User: What chemical problem does this site pose? The target is an OB-fold nucleic acid binding domain-containing protein from Paracoccus, and the binder is a nanobody.

Target: MLYCPLPGRRRHPLHAPADTGAGDWSGFEDELTSLDATITDLALSGRNPSLQVRARDGLNWTIELVSRDRMLSAGLTERLAAPGDAVSVTGRLSRNTSDTHIKALRLTIAGRAFELFPEELAEG

Starting nanobody: QVQLQESGGGLEQPGGSLRLSCATSGVDLRIRMTGWYRQAPGKQRELVATFIGLVNPYYADFVEGRFTISRDNAKNTVYLQMNGLRPEDTAVYYCHALAPDSPRRMNLHYWGQGTQVTVSS

Structure prediction before any mutation:
Amino acid sequence: MLYCPLPGRRRHPLHAPADTGAGDWSGFEDELTSLDATITDLALSGRNPSLQVRARDGLNWTIELVSRDRMLSAGLTERLAAPGDAVSVTGRLSRNTSDTHIKALRLTIAGRAFELFPEELAEG
Amino acid sequence: QVQLQESGGGLEQPGGSLRLSCATSGVDLRIRMTGWYRQAPGKQRELVATFIGLVNPYYADFVEGRFTISRDNAKNTVYLQMNGLRPEDTAVYYCHALAPDSPRRMNLHYWGQGTQVTVSS
């Protein structure tokens, strides 16, 4: 599934993306959590983009990202990330406390920041 | 304010045992993680064992069944029972918690000061 531009106009362009649940935070805690880590694997081109990372202290985490279209709009592409790159993430932890799973609001890869949900971090 | 205080470190012979304790205070019931990390000279800090959430223990592969993490909620204390000690287990062991700080609406990482474990060769 490439991008979605022309399919019937059932969905508002201004609505949250249905496939990523851009506003669907019901399975995630309200608290923000930040992690510093190193990328161990990437799945950026599928329907459910994610990173596998090893946190500085050795625990492995899954970083849930957003749809490919939203990642491209934020400027995040496969050419900007590779295993071994330093990553910092700010996001919300899964309410499933047996998972090491964070849904990213903001991501920094090799010093370059990507705002995946700037509306969720607005101060106003 | 979260405070973590380790105890129980010391010197042991190979094959010996030690029990580490971490008294916690100021921790919300919604603690996300609490457990143990270690740092040997010249190495990076690494996870040993942690509870993920309230009751789900996770162990690093090198533990190989030798260590057991447990908790006593009435005493707000997390333990690491270390059996079958080896010289490579020599390290400073740190208690760690990932817990909410409600005023900031964030989870923060908290660390104890560390307790030395030395296993003679």
């Amino acid at each position: 599934m490439l991008y979605c531009p022309l399919p019937g106009r059932r969905r508002h362009p201004l609505h949250a993306p249905a496939d990523t649940g851009a506003g669907d935070w019901s399975g995630f805690e309200d608290e923000l959590t930040s992690l510093d880590a190193t990328i161990t694997d990437l799945a950026l081109s599928g329907r459910n983009p994610s990173l596998q990372v090893r946190a500085r202290d050795g625990l492995n985490w899954t970083i849930e990202l957003v749809s490919r279209d939203r990642m491209l709009s934020a400027g995040l592409t496969e050419r900007l990330a590779a295993p071994g790159d330093a990553v910092s993430v700010t996001g919300r932890l899964s309410r499933n406390t047996s998972d090491t799973h964070i849904k990213a609001l903001r991501l920094t890869i090799a010093g370059r920041a990507f705002e995946l949900f700037p509306e969720e971090l607005a101060e106003g | 304010q979260v405070q973590l205080q380790e105890s129980g470190g010391g010197l042991e012979q190979p094959g010996g045992s030690l029990r580490l304790s971490c008294a916690t205070s100021g921790v919300d019931l919604r603690i996300r993680m609490t457990g143990w990390y270690r740092q040997a000279p010249g190495k990076q800090r690494e996870l040993v064992a942690t509870f993920i959430g309230l009751v789900n223990p996770y162990y690093a592969d090198f533990v190989e069944g030798r260590f057991t993490i447990s908790r006593d909620n009435a005493k707000n204390t997390v333990y690491l029972q270390m059996n079958g000690l080896r010289p490579e287990d020599t390290a400073v062991y740190y208690c760690h918690a990932l817990a909410p700080d409600s005023p900031r609406r964030m989870n923060l990482h908290y660390w104890g000061q560390g307790t030395q474990v030395t296993v003679s060769s």

Model: A binder must satisfy acidic side chains and exposed backbone while covering hydrophobic patches. The target's loops present Glu29, Glu31, Asp57 and a polar stretch from Ser94 to Thr100, while its strands carry Leu32, Leu59, Trp61 and Leu93. Numbering is sequential along each chain, without an antibody scheme. All structures and binding changes here are computed by a model, not measured.

User: Round one puts arginine in place of Ile52 in CDR2, and glutamine in place of Arg105 and glutamate in place of Asn107 in CDR3. What happens?

Model: Predicted affinity falls sharply, and no reliable pose emerges. In the starting design, Asn107 hydrogen-bonds to target Glu29 and Thr33. Glutamate there might repel Glu29, though any of the substitutions could contribute.

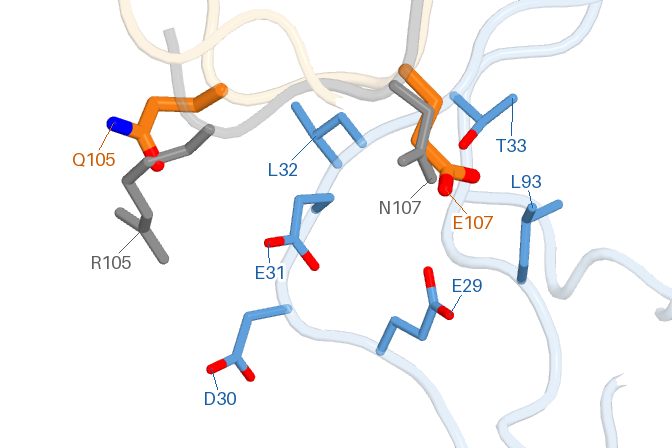
Glu107 and Gln105, overlaid on the earlier pose near target Glu29 to Thr33, with old side chains gray, new ones orange and target residues blue. Each close-up shows one of several predicted models, with close polar atoms joined by dashes; the description keeps to bonds found in a majority of the models.

User: What about phenylalanine in place of Ile52 and lysine in place of Arg105?

Model: The prediction is about level, so the starting design remains the current lead. Isoleucine touches target Ser98 and Thr100, whereas the larger ring reaches Trp61, Thr97, Asp99 and Thr100. Lys105 keeps the backbone bond to target Leu32, but framework Leu47 loses its own to target Asp57.

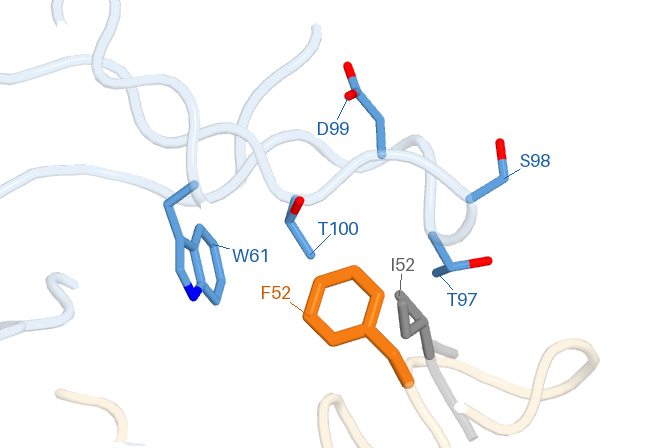
Phenylalanine in place of Ile52, near target Trp61 and Thr97 to Thr100.

User: And lysine in place of Arg32 in CDR1, leucine in place of Ile52 and serine in place of Asn107?

Model: This is far less likely to bind, by the model, and its placement is uncertain. Arg32 forms a salt bridge with target Glu29, bonds to Ser94's backbone and lies against Leu93 and Thr97. Lysine keeps the charge but may not bridge these partners as the flat guanidinium group does.

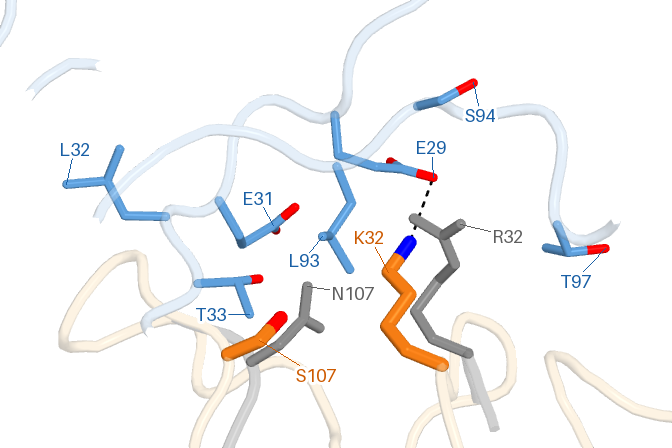
Lys32 and Ser107, with target Glu29, Thr33, Leu93 and Ser94.

User: Lysine in place of Arg105, with arginine in place of Asn107?

Model: The pair comes out behind in the prediction. Both positions keep their backbone bonds to target Leu32. Arg107 gains a salt bridge with target Glu29 but gives up asparagine's hydrogen bond to Thr33, suggesting that polar fit matters more here than added charge.

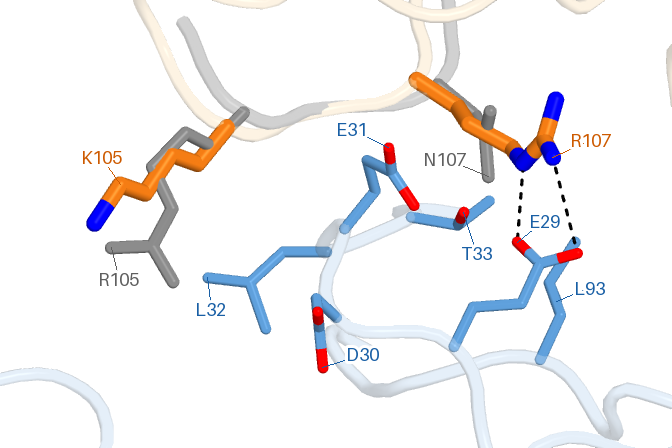
Arg107 and Lys105, beside target Glu29 to Thr33.

User: How about valine in place of Thr34 in CDR1, plus arginine in place of Asn56 and isoleucine in place of Pro57 in CDR2?

Model: Predicted affinity rises, making this the current lead. Asn56 only grazes target Ser98, while the longer arginine rests against it and bonds to its backbone. Binder Ile52 also reaches target Leu59. Positions 34 and 57 make no lasting contact before or after, though they could shape the loops.

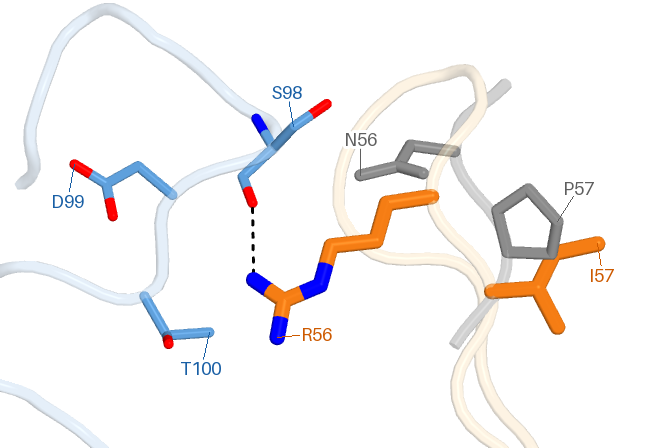
Arg56 and Ile57, near target Ser98, Asp99 and Thr100.

User: Methionine in place of Arg32 and glutamine in place of Arg56?

Model: It scores far below the current lead, with no dependable pose. Two positive charges go together, and methionine cannot reproduce the salt bridge to target Glu29, a plausible part of the cause.

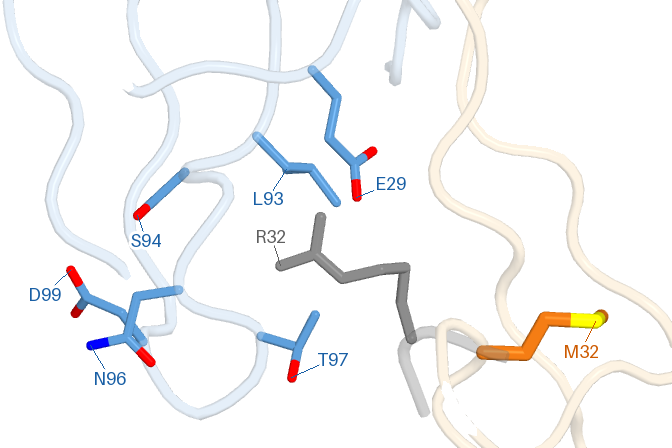
Methionine in place of Arg32, overlaid on the earlier pose near target Glu29, Leu93 and Ser94.

User: Asparagine in place of Arg56, lysine in place of Arg105 and glutamate in place of Met106?

Model: This is less likely to bind, by the model. The nanobody docks differently: position 56 leaves target Ser98, Lys105 trades target Leu32 for Thr40, and Glu106 bonds through its backbone to target Asn60. That shift obscures individual effects.

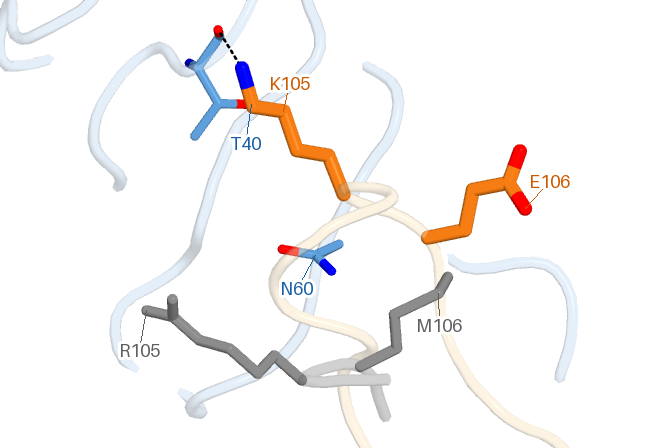
Lys105 and Glu106 near target Thr40 and Asn60, with the old binder overlaid on the new pose.

User: Within CDR3, what about leucine in place of Pro100, asparagine in place of Asp101 and lysine in place of Arg105?

Model: These come out ahead in the prediction and join the current lead. Leu100 settles against target Glu31, which proline only brushes in the previous lead. Binder Arg30 regains a salt bridge to Glu31, and Met106 closes on target Leu32. Lys105 preserves its backbone bond. Position 101 makes no steady contact, but removing its charge may suit this acidic surface.

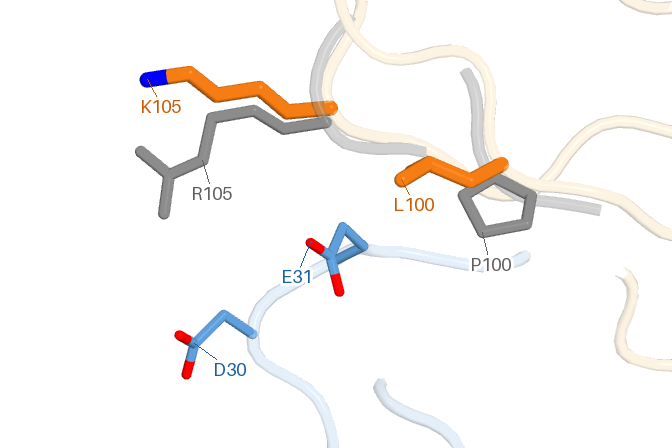
Lys105 and Leu100, near target Asp30 and Glu31.

User: Tryptophan in place of Leu54 and isoleucine in place of Tyr58, both in CDR2, with leucine in place of Lys105?

Model: Predicted affinity falls. Trp54 loses leucine's faint contact with target Thr97, while Ile58 still covers target Leu59. Leu105 loses the backbone bond to target Leu32. Since leucine has the same backbone groups, the loop presumably shifts.

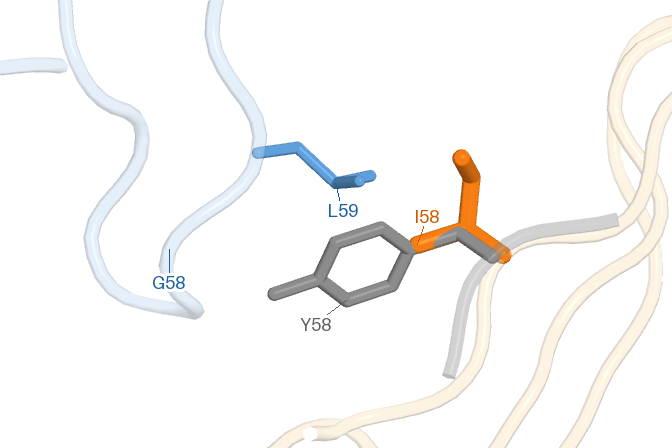
Isoleucine in place of Tyr58, beside target Gly58 and Leu59.

User: Lysine in place of Arg32, threonine in place of Gly53 in CDR2 and glycine in place of Lys105?

Model: The variant lands far behind in the prediction, without a trustworthy pose. Besides changing Arg32, it alters two residues bonded backbone to backbone with the target: Gly53 to Thr97 and Lys105 to Leu32. Threonine might crowd the first pairing, and glycine loosen the second.

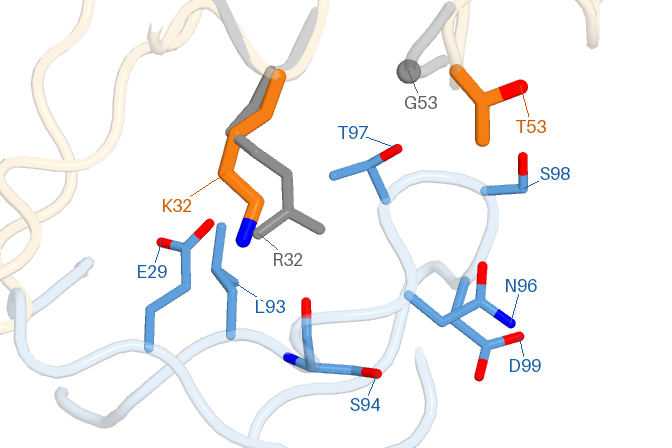
Lys32 and Thr53, overlaid on the earlier pose near target Glu29, Ser94 and Thr97.

User: Valine in place of Arg32 and isoleucine in place of Leu98 in CDR3?

Model: Predicted affinity drops steeply, and the model cannot place it reliably. Isoleucine might disturb Leu98's packing against target Thr33, but valine's lack of reach and charge seems the likelier cause. Every replacement of Arg32 so far accompanies a lost pose, though always alongside other substitutions.

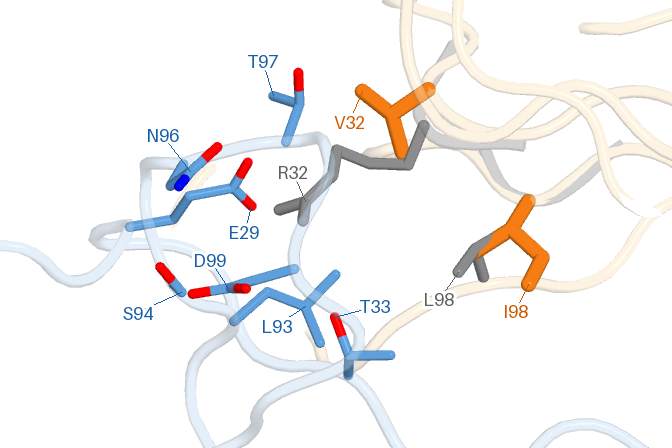
Val32 and Ile98, overlaid on the earlier pose near target Glu29, Thr33 and Leu93.

User: Valine in place of Ile52, arginine in place of Leu54 and aspartate in place of Tyr58?

Model: It scores roughly even with the current lead, which stays. The smaller Val52 keeps target Ser98 but loses Leu59 and Thr100. Arg54 still skims target Thr97, and Asp58 still meets Leu59. Binder Arg32 gains bonds to the target backbone, perhaps offsetting lost framework contacts with target Asp57.

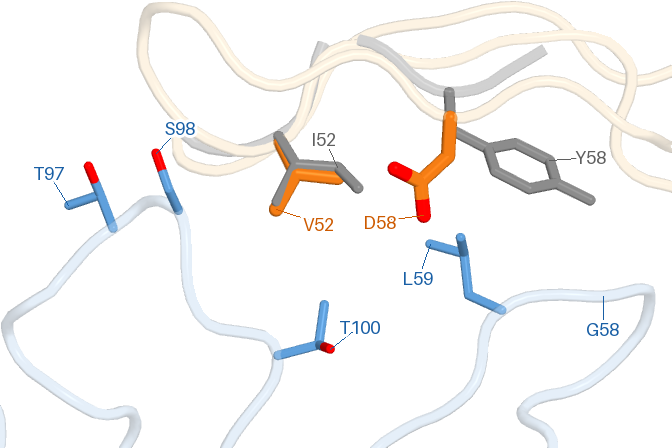
Val52 and Asp58, near target Leu59, Ser98 and Thr100.

User: Isoleucine in place of Met33 in CDR1 and alanine in place of Tyr58?

Model: This is more likely to bind, by the model, and becomes the current lead. Position 33 switches from target Leu59 to Trp61, a suitable partner for a branched hydrocarbon. Ala58 largely releases Leu59, which binder Thr50 now covers, and framework Tyr37 moves its hydrogen bond to target Asp57's backbone. The gain may reflect this joint repacking.

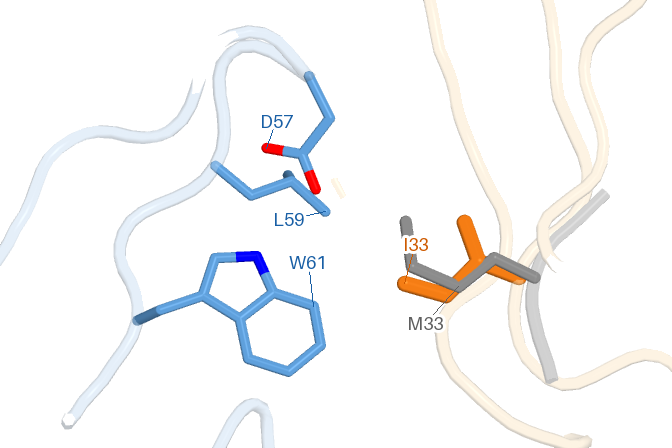
Isoleucine in place of Met33, near target Asp57, Leu59 and Trp61.

User: Asparagine in place of Arg30 in CDR1 and glycine in place of Arg56?

Model: Predicted affinity falls a long way. The salt bridge to target Glu31 and the bond to Ser98's backbone both disappear, and neither shorter residue finds a steady partner.

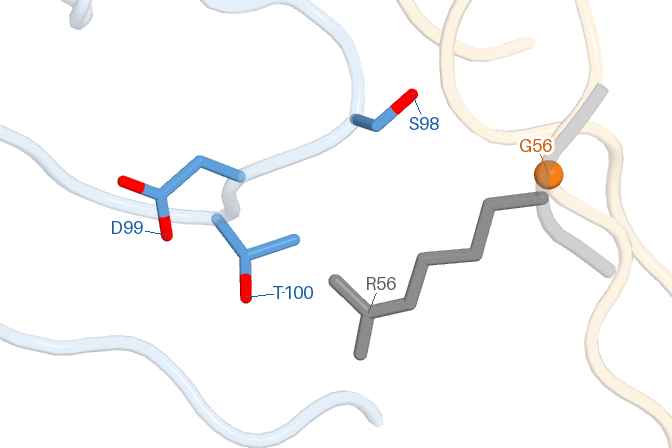
Glycine in place of Arg56, near target Ser98, Asp99 and Thr100.

User: Asparagine in place of Arg56 and glutamate in place of Met106?

Model: It scores far below the current lead. Asn56 hardly reaches target Ser98. Glu106 gives up methionine's packing against target Leu32 and brings a negative charge near Glu31, which probably adds repulsion.

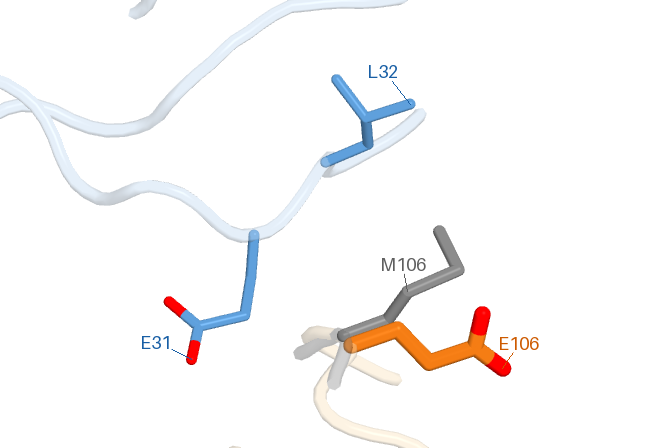
Glutamate in place of Met106 near target Glu31 and Leu32, with the old binder overlaid on the new pose.

User: Which design is best overall, and what does this target want?

Model: The round thirteen design comes out far ahead of the start in the prediction, with a confidently modelled interface. It carries Ile33, Val34, Arg56, Ile57, Ala58, Leu100, Asn101 and Lys105.

Final nanobody: QVQLQESGGGLEQPGGSLRLSCATSGVDLRIRIVGWYRQAPGKQRELVATFIGLVRIAYADFVEGRFTISRDNAKNTVYLQMNGLRPEDTAVYYCHALALNSPRKMNLHYWGQGTQVTVSS

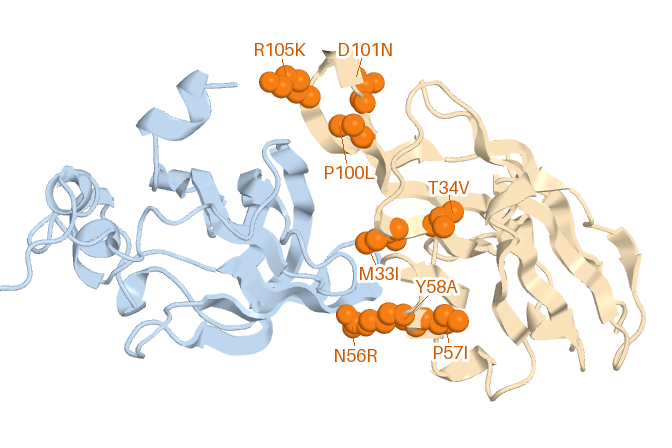
The final complex, with target pale blue, binder pale orange and side chains differing from the start as orange spheres.

The predictions favor arginines at binder positions 30, 32 and 56, meeting target Glu31, Glu29 and the Ser98 backbone, respectively. They favor nonpolar side chains at 33 against target Trp61, 52 against Leu59, 98 against Thr33, 100 against Glu31 and 106 against Leu32. Gly53, Lys105 and Asn107 supply backbone pairing, Asn107 also bonds to target Thr33, and Tyr37 holds target Asp57. Position 58 can be small.

Because the substitutions come in groups, individual preferences remain inferences. The predictions argue against replacing those three arginines, disturbing the backbone pairing, or placing acidic side chains at 106 or 107 beside the target's glutamates.